Target (dehydratase medium subunit from Desulfofundulus, possibly one domain of it): MSPVYARWTGERPAVVLMCPGRNVSEVLRREILLGLEEEGVPVVVQEGNGDAEELGHQAARLSPLEVGIGLDGQGKAVIHHRKLRRHQPVFTAHLNLRPEAARIVGTNAARLVKVLPFKSV
Starting binder, a 67-residue minibinder: QALAYARAYRRENRPEYREKMKAVAAAWRKEAKERGGGMSSQTKYNLRIMAEIFLDDDDEDFIKELL

The binder sat on a patch of the target made from several separate stretches of chain. One side was charged, with the target's Glu66, Arg82 and Lys83. The middle held His81, Leu84, Gln88, Pro89 and Val90. The other side was greasy, formed by Leu112 and the C-terminal run Val115, Leu116, Pro117 and Phe118. The binder's N-terminal loop and first helix lay near the charges, its second helix covered the C-terminal run, and its third helix crossed the middle. The structures and the binding effects alike were computed, not measured, and either could be wrong. Each mutant was built from the best sequence so far, the parent sequence, which was replaced only when a mutant was predicted to bind better.

The first mutant carried W28Y, in the second helix. With it, the binder was predicted to bind the target about as well as before. Trp28 had rested against the target's Pro117 and Phe118. Tyr28 kept Pro117 and made a side-chain hydrogen bond to the backbone of Phe118. Both residues are aromatic, which may be why the swap was tolerated.

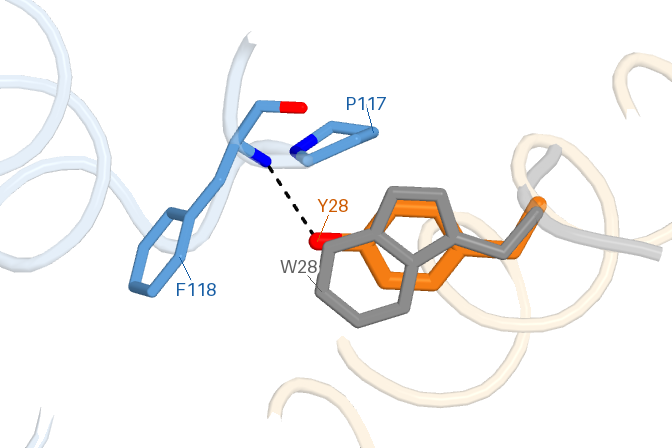
Close-up of W28Y, with the old side chain in gray, the new one in orange and the target's Pro117 and Phe118 in blue. Only one of the repeated predictions is pictured each time, with dashes for its possible hydrogen bonds; some don't hold up in repeat predictions, and the text doesn't count them.

Next came E52K/F54A, in the third helix. What was modeled here appeared to impair binding severely. Glu52 had hydrogen-bonded to the target's Gln88, touched Leu84 and, through its backbone, bonded to Lys83; Lys52 only grazed Lys83. Phe54 had covered Leu112 and Val115, and Ala54 kept only Val115. A positive charge facing Lys83 and a smaller greasy side chain both plausibly hurt, but the pair cannot be separated.

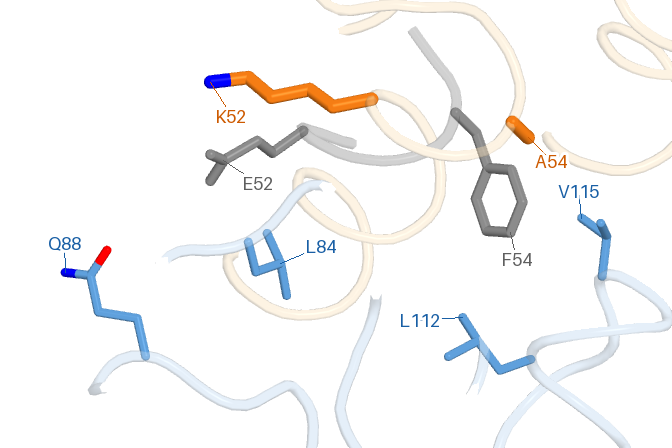
Close-up of E52K and F54A, with the target's Leu84, Gln88, Leu112 and Val115.

The third mutant was M50Q, also in the third helix. Predicted binding went down. Met50 had sat against the target's Val115 and Phe118. Gln50 kept Phe118 and gained a hydrogen bond to the backbone of Leu116, but lost Val115. The likely reason is that a polar side chain suits this greasy surface less well, even with a new hydrogen bond.

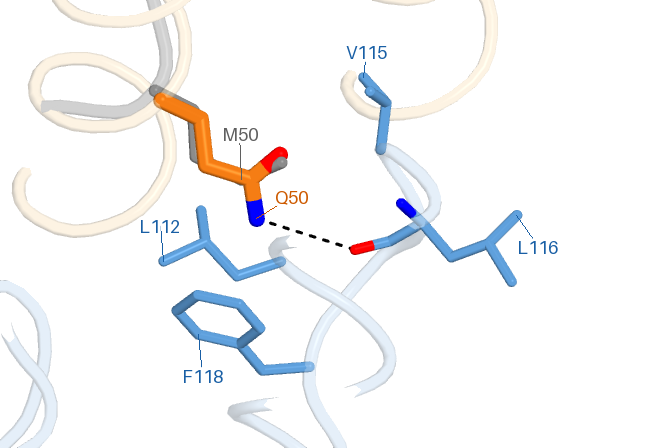
Close-up of M50Q, with the target's Leu112, Val115, Leu116 and Phe118.

Y17W followed, in the second helix. Put simply, it was predicted to make the binder stick to the target less tightly. Tyr17 had touched the target's Val115, and Trp17 touched it too. The contacts therefore don't explain the loss, though the larger ring may fit less comfortably.

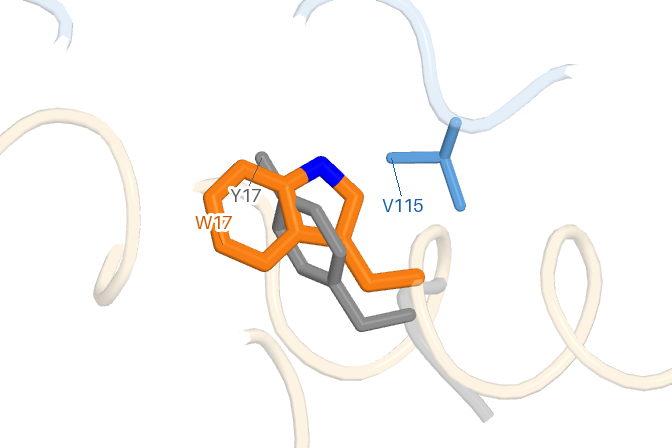
Close-up of Y17W, with the target's Val115.

Q1R/W28Y paired a change at the first residue of the N-terminal loop with the tyrosine already seen in the second helix. The binder was predicted to bind about as well as it had before. Gln1 had no steady partner on the target, and Arg1 only brushed Glu11. Tyr28 again touched the target's Pro117 and hydrogen-bonded to the backbone of Phe118. Opposite charges at position 1 seemed to add little when the contact was so slight.

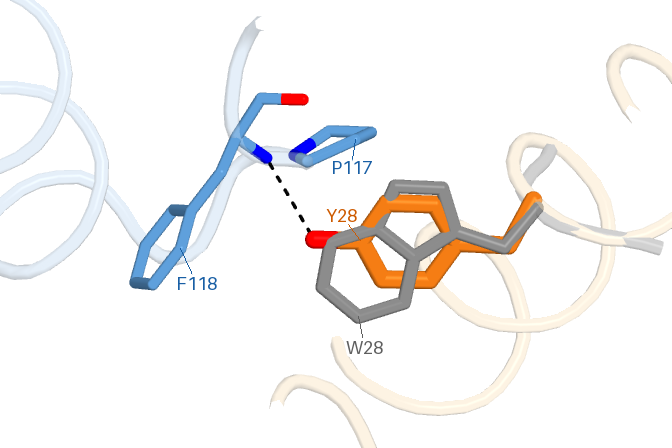
Close-up of W28Y from the Q1R/W28Y mutant, with the target's Pro117 and Phe118.

Q1N changed the same first residue by itself. It appeared to leave predicted binding essentially unaffected. Neither Gln1 nor Asn1 held a steady contact with the target. Nearby, the binder's Ala2 and Leu3 lost their touches on the target's Pro64 and Glu66, apparently at little cost.

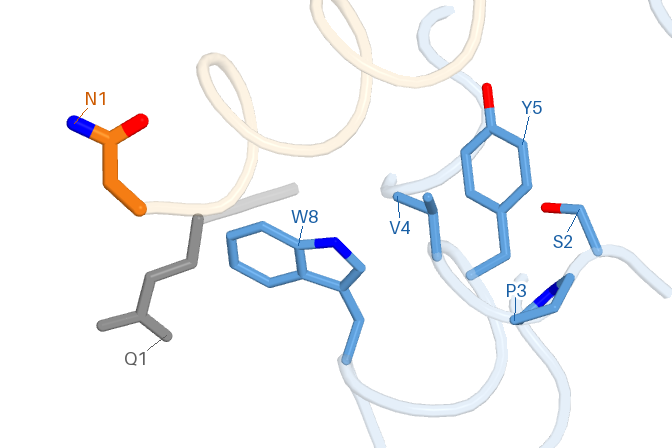
Close-up of Q1N, with the target's Ser2, Pro3, Val4, Tyr5 and Trp8.

The seventh mutant, E52S/I53M, returned to the third helix. Predicted binding went down by a large margin. In the parent sequence Glu52 reached the target's Lys83, Leu84 and Gln88, while Ile53 sat against His81 and Leu84 and bonded to Lys83 through its backbone. The mutant gave no placement reliable enough to read new contacts from. Serine is shorter than glutamate and carries no charge, which may matter here, but the share owed to I53M is unknown.

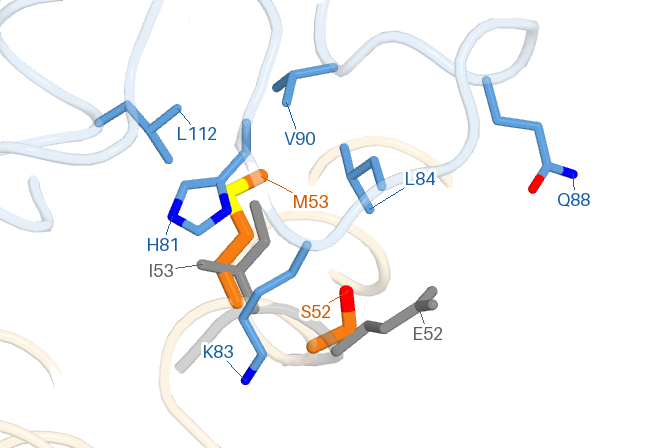
Close-up of E52S and I53M, with the target's His81, Lys83, Leu84, Gln88, Val90 and Leu112.

A4T lay in the N-terminal loop. This mutant was predicted to stick to the target more tightly. Ala4 had made no steady contact; Thr4 touched the target's Pro64, Glu66 and Arg82 and hydrogen-bonded to Glu66. The binder's Tyr5 also reached Pro13, Pro64 and Leu65, while Ala2 and Leu3 let go of their partners. A small polar side chain beside a charged residue is a plausible source of the gain. A4T was carried forward as the new parent sequence.

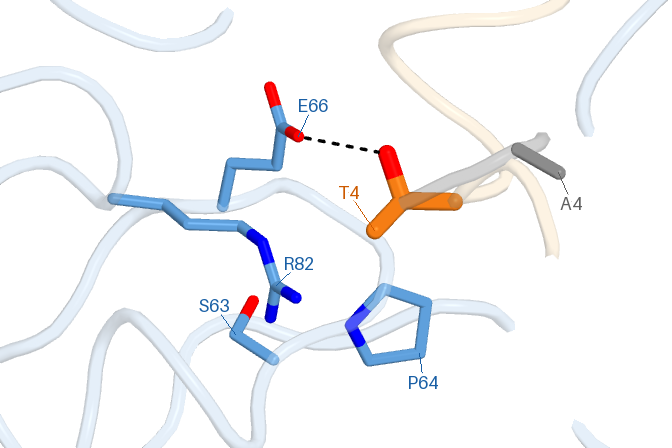
Close-up of A4T, the earlier binder laid onto the new pose, with the target's Ser63, Pro64, Glu66 and Arg82.

M50Q was then tried again, now alongside Thr4. The binder was predicted to bind the target less avidly. Gln50 touched the target's Leu112 and Phe118 and hydrogen-bonded to the backbone of Leu116, but Met50's contact with Val115 was gone, as were Tyr5's new contacts. The same inference holds as before: polarity seems a poor match for this greasy spot.

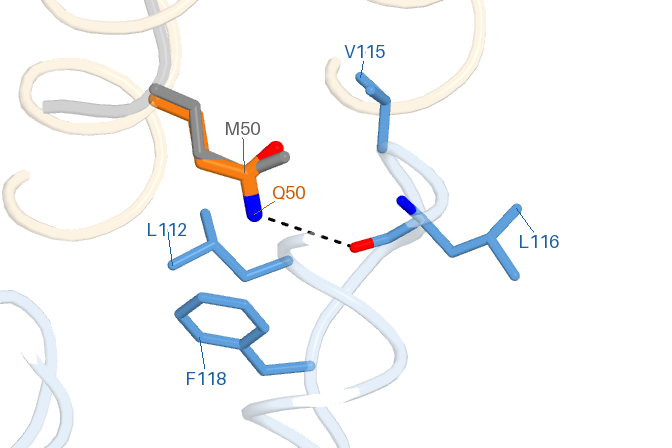
Close-up of M50Q in the A4T background, with the target's Leu112, Val115, Leu116 and Phe118.

R7E/N46H joined a change in the first helix to one in the third. Together they appeared to enhance predicted binding. Arg7 had lain against the target's Glu66; Glu7 instead formed a salt bridge with Lys83. Asn46 had touched Phe118, and His46 touched both Phe91 and Phe118. Opposite charges and an aromatic ring near two phenylalanines both make sense here, but neither mutation was tested alone. The pair was kept, making a new parent sequence with Thr4, Glu7 and His46.

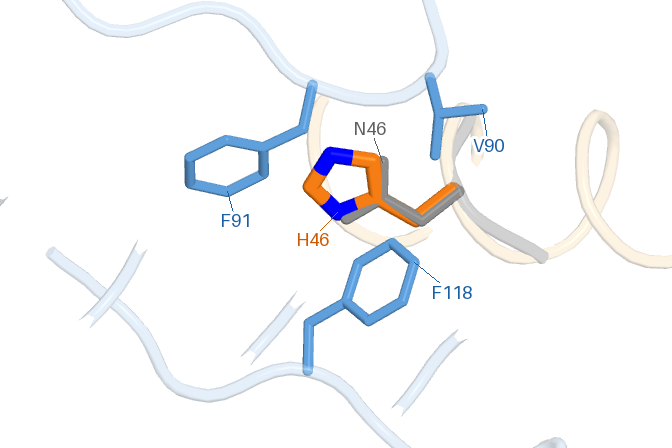
Close-up of N46H from the R7E/N46H mutant, with the target's Val90, Phe91 and Phe118.

I49V trimmed a greasy side chain in the third helix. Predicted binding stayed about where it was. Ile49 had touched the target's Leu84, Gln88 and Val90, whereas Val49 kept only Val90. Both side chains are greasy and similar in size, which may be why so little changed.

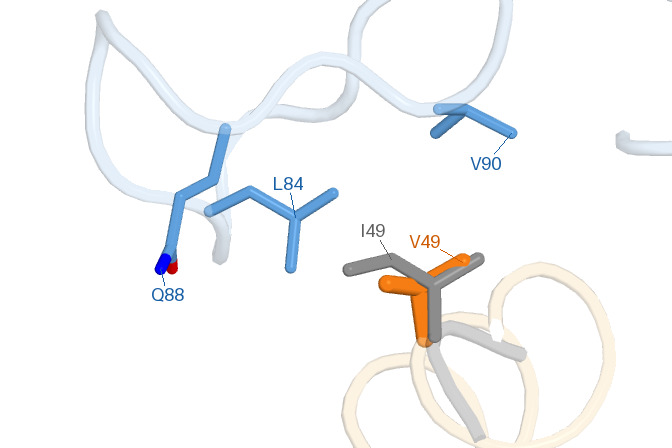
Close-up of I49V, with the target's Leu84, Gln88 and Val90.

Y17F/M21W altered two residues of the second helix. Put simply, this mutant was predicted to stick to the target far less tightly. Tyr17 and Met21 had each made only a light touch on the target's Val115, and the new side chains could not be placed reliably. The contacts give no clear reason for so large a loss, nor do they show which mutation mattered more.

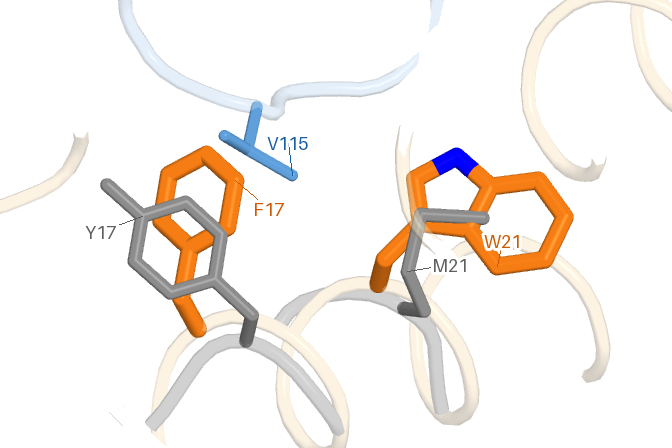
Close-up of Y17F and M21W, with the target's Val115.

E52H/L55N affected the end of the third helix and the loop after it. With both in place, the binder was predicted to bind less avidly. His52 kept the backbone hydrogen bond to the target's Lys83 but lost Glu52's contacts with Leu84 and Gln88. Leu55 had also bonded to Lys83 through its backbone, and Asn55 merely grazed it. Losing glutamate's negative charge near Lys83 may have contributed, though the two effects are mixed.

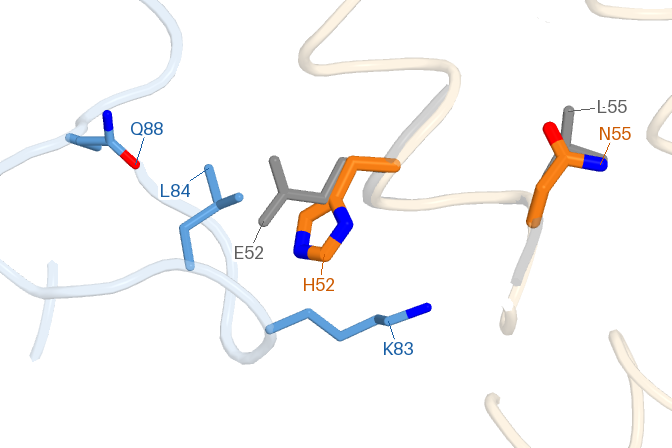
Close-up of E52H and L55N, with the target's Lys83, Leu84 and Gln88.

T4N/K20I combined the N-terminal loop with the second helix. The modeled pair appeared to impair binding badly. Thr4's hydrogen bond to the target's Glu66 disappeared, leaving Asn4 with a faint touch on Arg82. Ile20 still met Val115, as Lys20 had, but Glu7 lost its salt bridge with Lys83 and Val24 its hold on Val115. The lost polar contacts may explain part of the drop, without showing which mutation caused it.

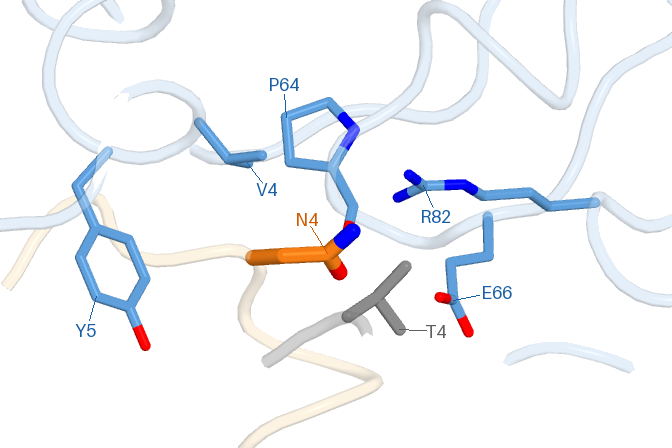
Close-up of T4N from the T4N/K20I mutant, the earlier binder laid onto the new pose, with the target's Val4, Tyr5, Pro64, Glu66 and Arg82.

K20L tested a greasy residue at position 20 by itself. Predicted binding went down sharply. Leu20 still touched the target's Val115, but the whole binder shifted, Glu7 lost its salt bridge with Lys83, and Glu52 lost Leu84. The local contact doesn't account for this; losing lysine's charge may have disturbed how the binder settled.

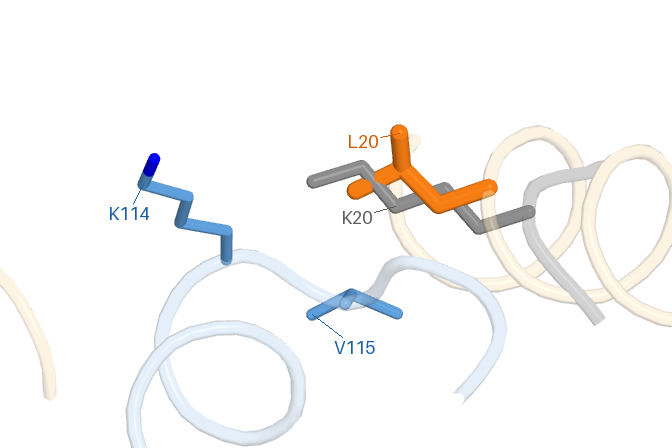
Close-up of K20L, with the target's Lys114 and Val115.

L55D put an acid in the loop after the third helix. The mutant was predicted to stick to the target less tightly. Leu55's backbone hydrogen bond to the target's Lys83 was lost, and Asp55 found no steady partner. The neighboring Asp56 did form a salt bridge with Lys83, but Glu7 lost its own. One salt bridge seems to have replaced another, with no net gain.

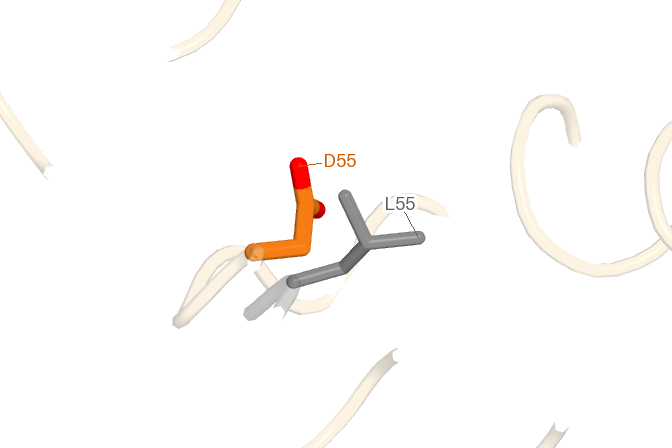
Close-up of L55D, where no target residue is close enough to be drawn.

K20M/W28M placed two methionines in the second helix. The binder was predicted to bind the target less avidly. Met20 touched the target's Pro3 as well as Val115, while Met28 kept Pro117 but lost Phe118. Farther away, Glu7 gave up its salt bridge with Lys83 and ended up near Glu66, a like charge. That repulsion is a plausible cost, though the mutations can't be judged separately.

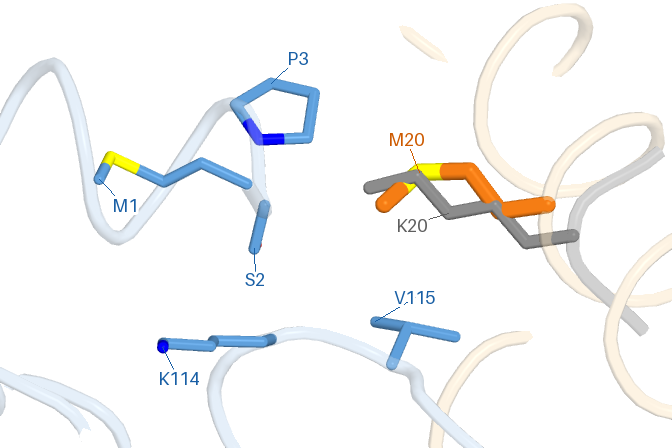
Close-up of K20M from the K20M/W28M mutant, with the target's Met1, Ser2, Pro3, Lys114 and Val115.

I53D/F54E introduced two acids into the third helix. The pair appeared to impair predicted binding severely. Ile53 had rested on the target's His81 and Leu84, and Phe54 on Leu112 and Val115. The replacements had no reliable placement. Charged side chains are a poor match for greasy surroundings, which probably explains much of the loss.

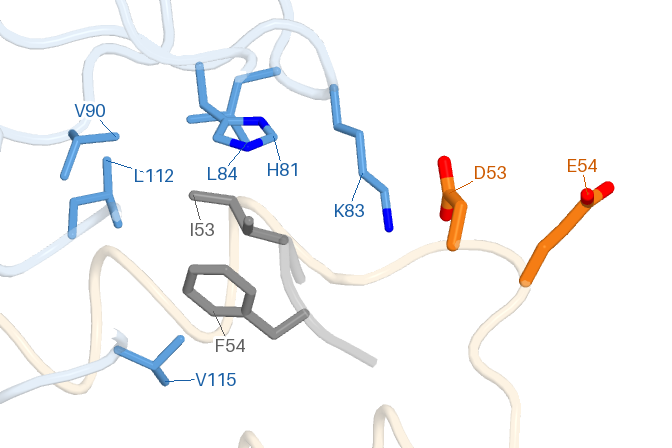
Close-up of I53D and F54E, laid onto the earlier design's pose, with the target's His81, Lys83, Leu84, Val90, Leu112 and Val115.

The last mutant, Y45V/F54I, also changed the third helix. Predicted binding went down by a large margin. Tyr45 had hydrogen-bonded through its side chain to the backbone of the target's Pro89; Val45, which cannot, made no steady contact. Ile54 touched His81 and Leu112 but not Val115, and Glu52 lost Lys83 and Leu84. The missing hydrogen bond and the missing aromatic ring are both reasonable suspects.

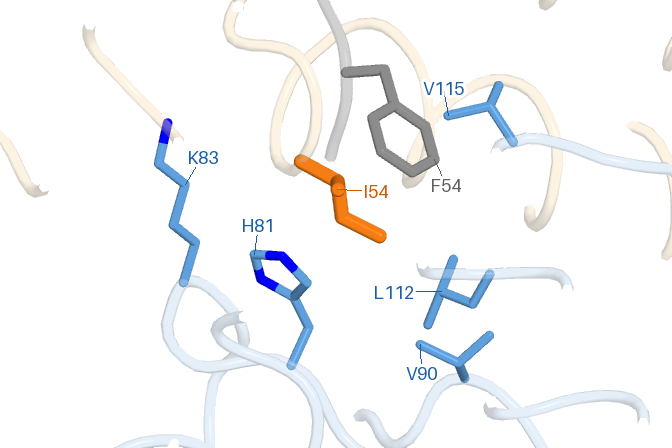
Close-up of F54I from the Y45V/F54I mutant, with the target's His81, Lys83, Val90, Leu112 and Val115.

The best design overall was therefore the parent sequence carrying A4T, R7E and N46H, predicted to bind far better than the starting binder.

Final binder: QALTYAEAYRRENRPEYREKMKAVAAAWRKEAKERGGGMSSQTKYHLRIMAEIFLDDDDEDFIKELL

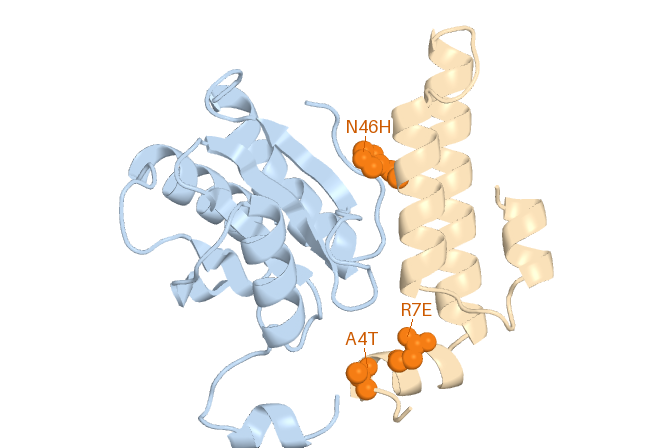
The whole final complex, target in pale blue and binder in pale orange, with the side chains that differ from the start shown as orange spheres.

Taken together, the predictions favor a binder that matches charge on one side of this site and stays greasy on the other. Near the target's Glu66 and Lys83, they favor a small hydrogen-bonding residue such as threonine at position 4 and, with less certainty because it arrived with N46H, an acid at position 7. Position 52 seems to want glutamate: lysine, serine and histidine all came with losses, though always beside a second mutation. Against Leu112, Val115 and Phe118, methionine at 50 was favored over glutamine in both tests, and phenylalanine at 54 was never replaced without a large predicted loss, again always in pairs. Position 53 likewise appears to need its isoleucine, and position 45 its tyrosine, on paired evidence only. Position 46 may benefit from an aromatic ring. Position 28 accepted tyrosine as readily as tryptophan, position 49 accepted valine, and position 1 mattered little. Lysine at 20 is best left alone, since leucine by itself was predicted to be costly even though it kept its contact with Val115. Tryptophan at 17 and aspartate at 55 are also best avoided. Above all, the predictions warn against putting polar or charged side chains on the greasy patch, and against judging a mutation by its local contact alone.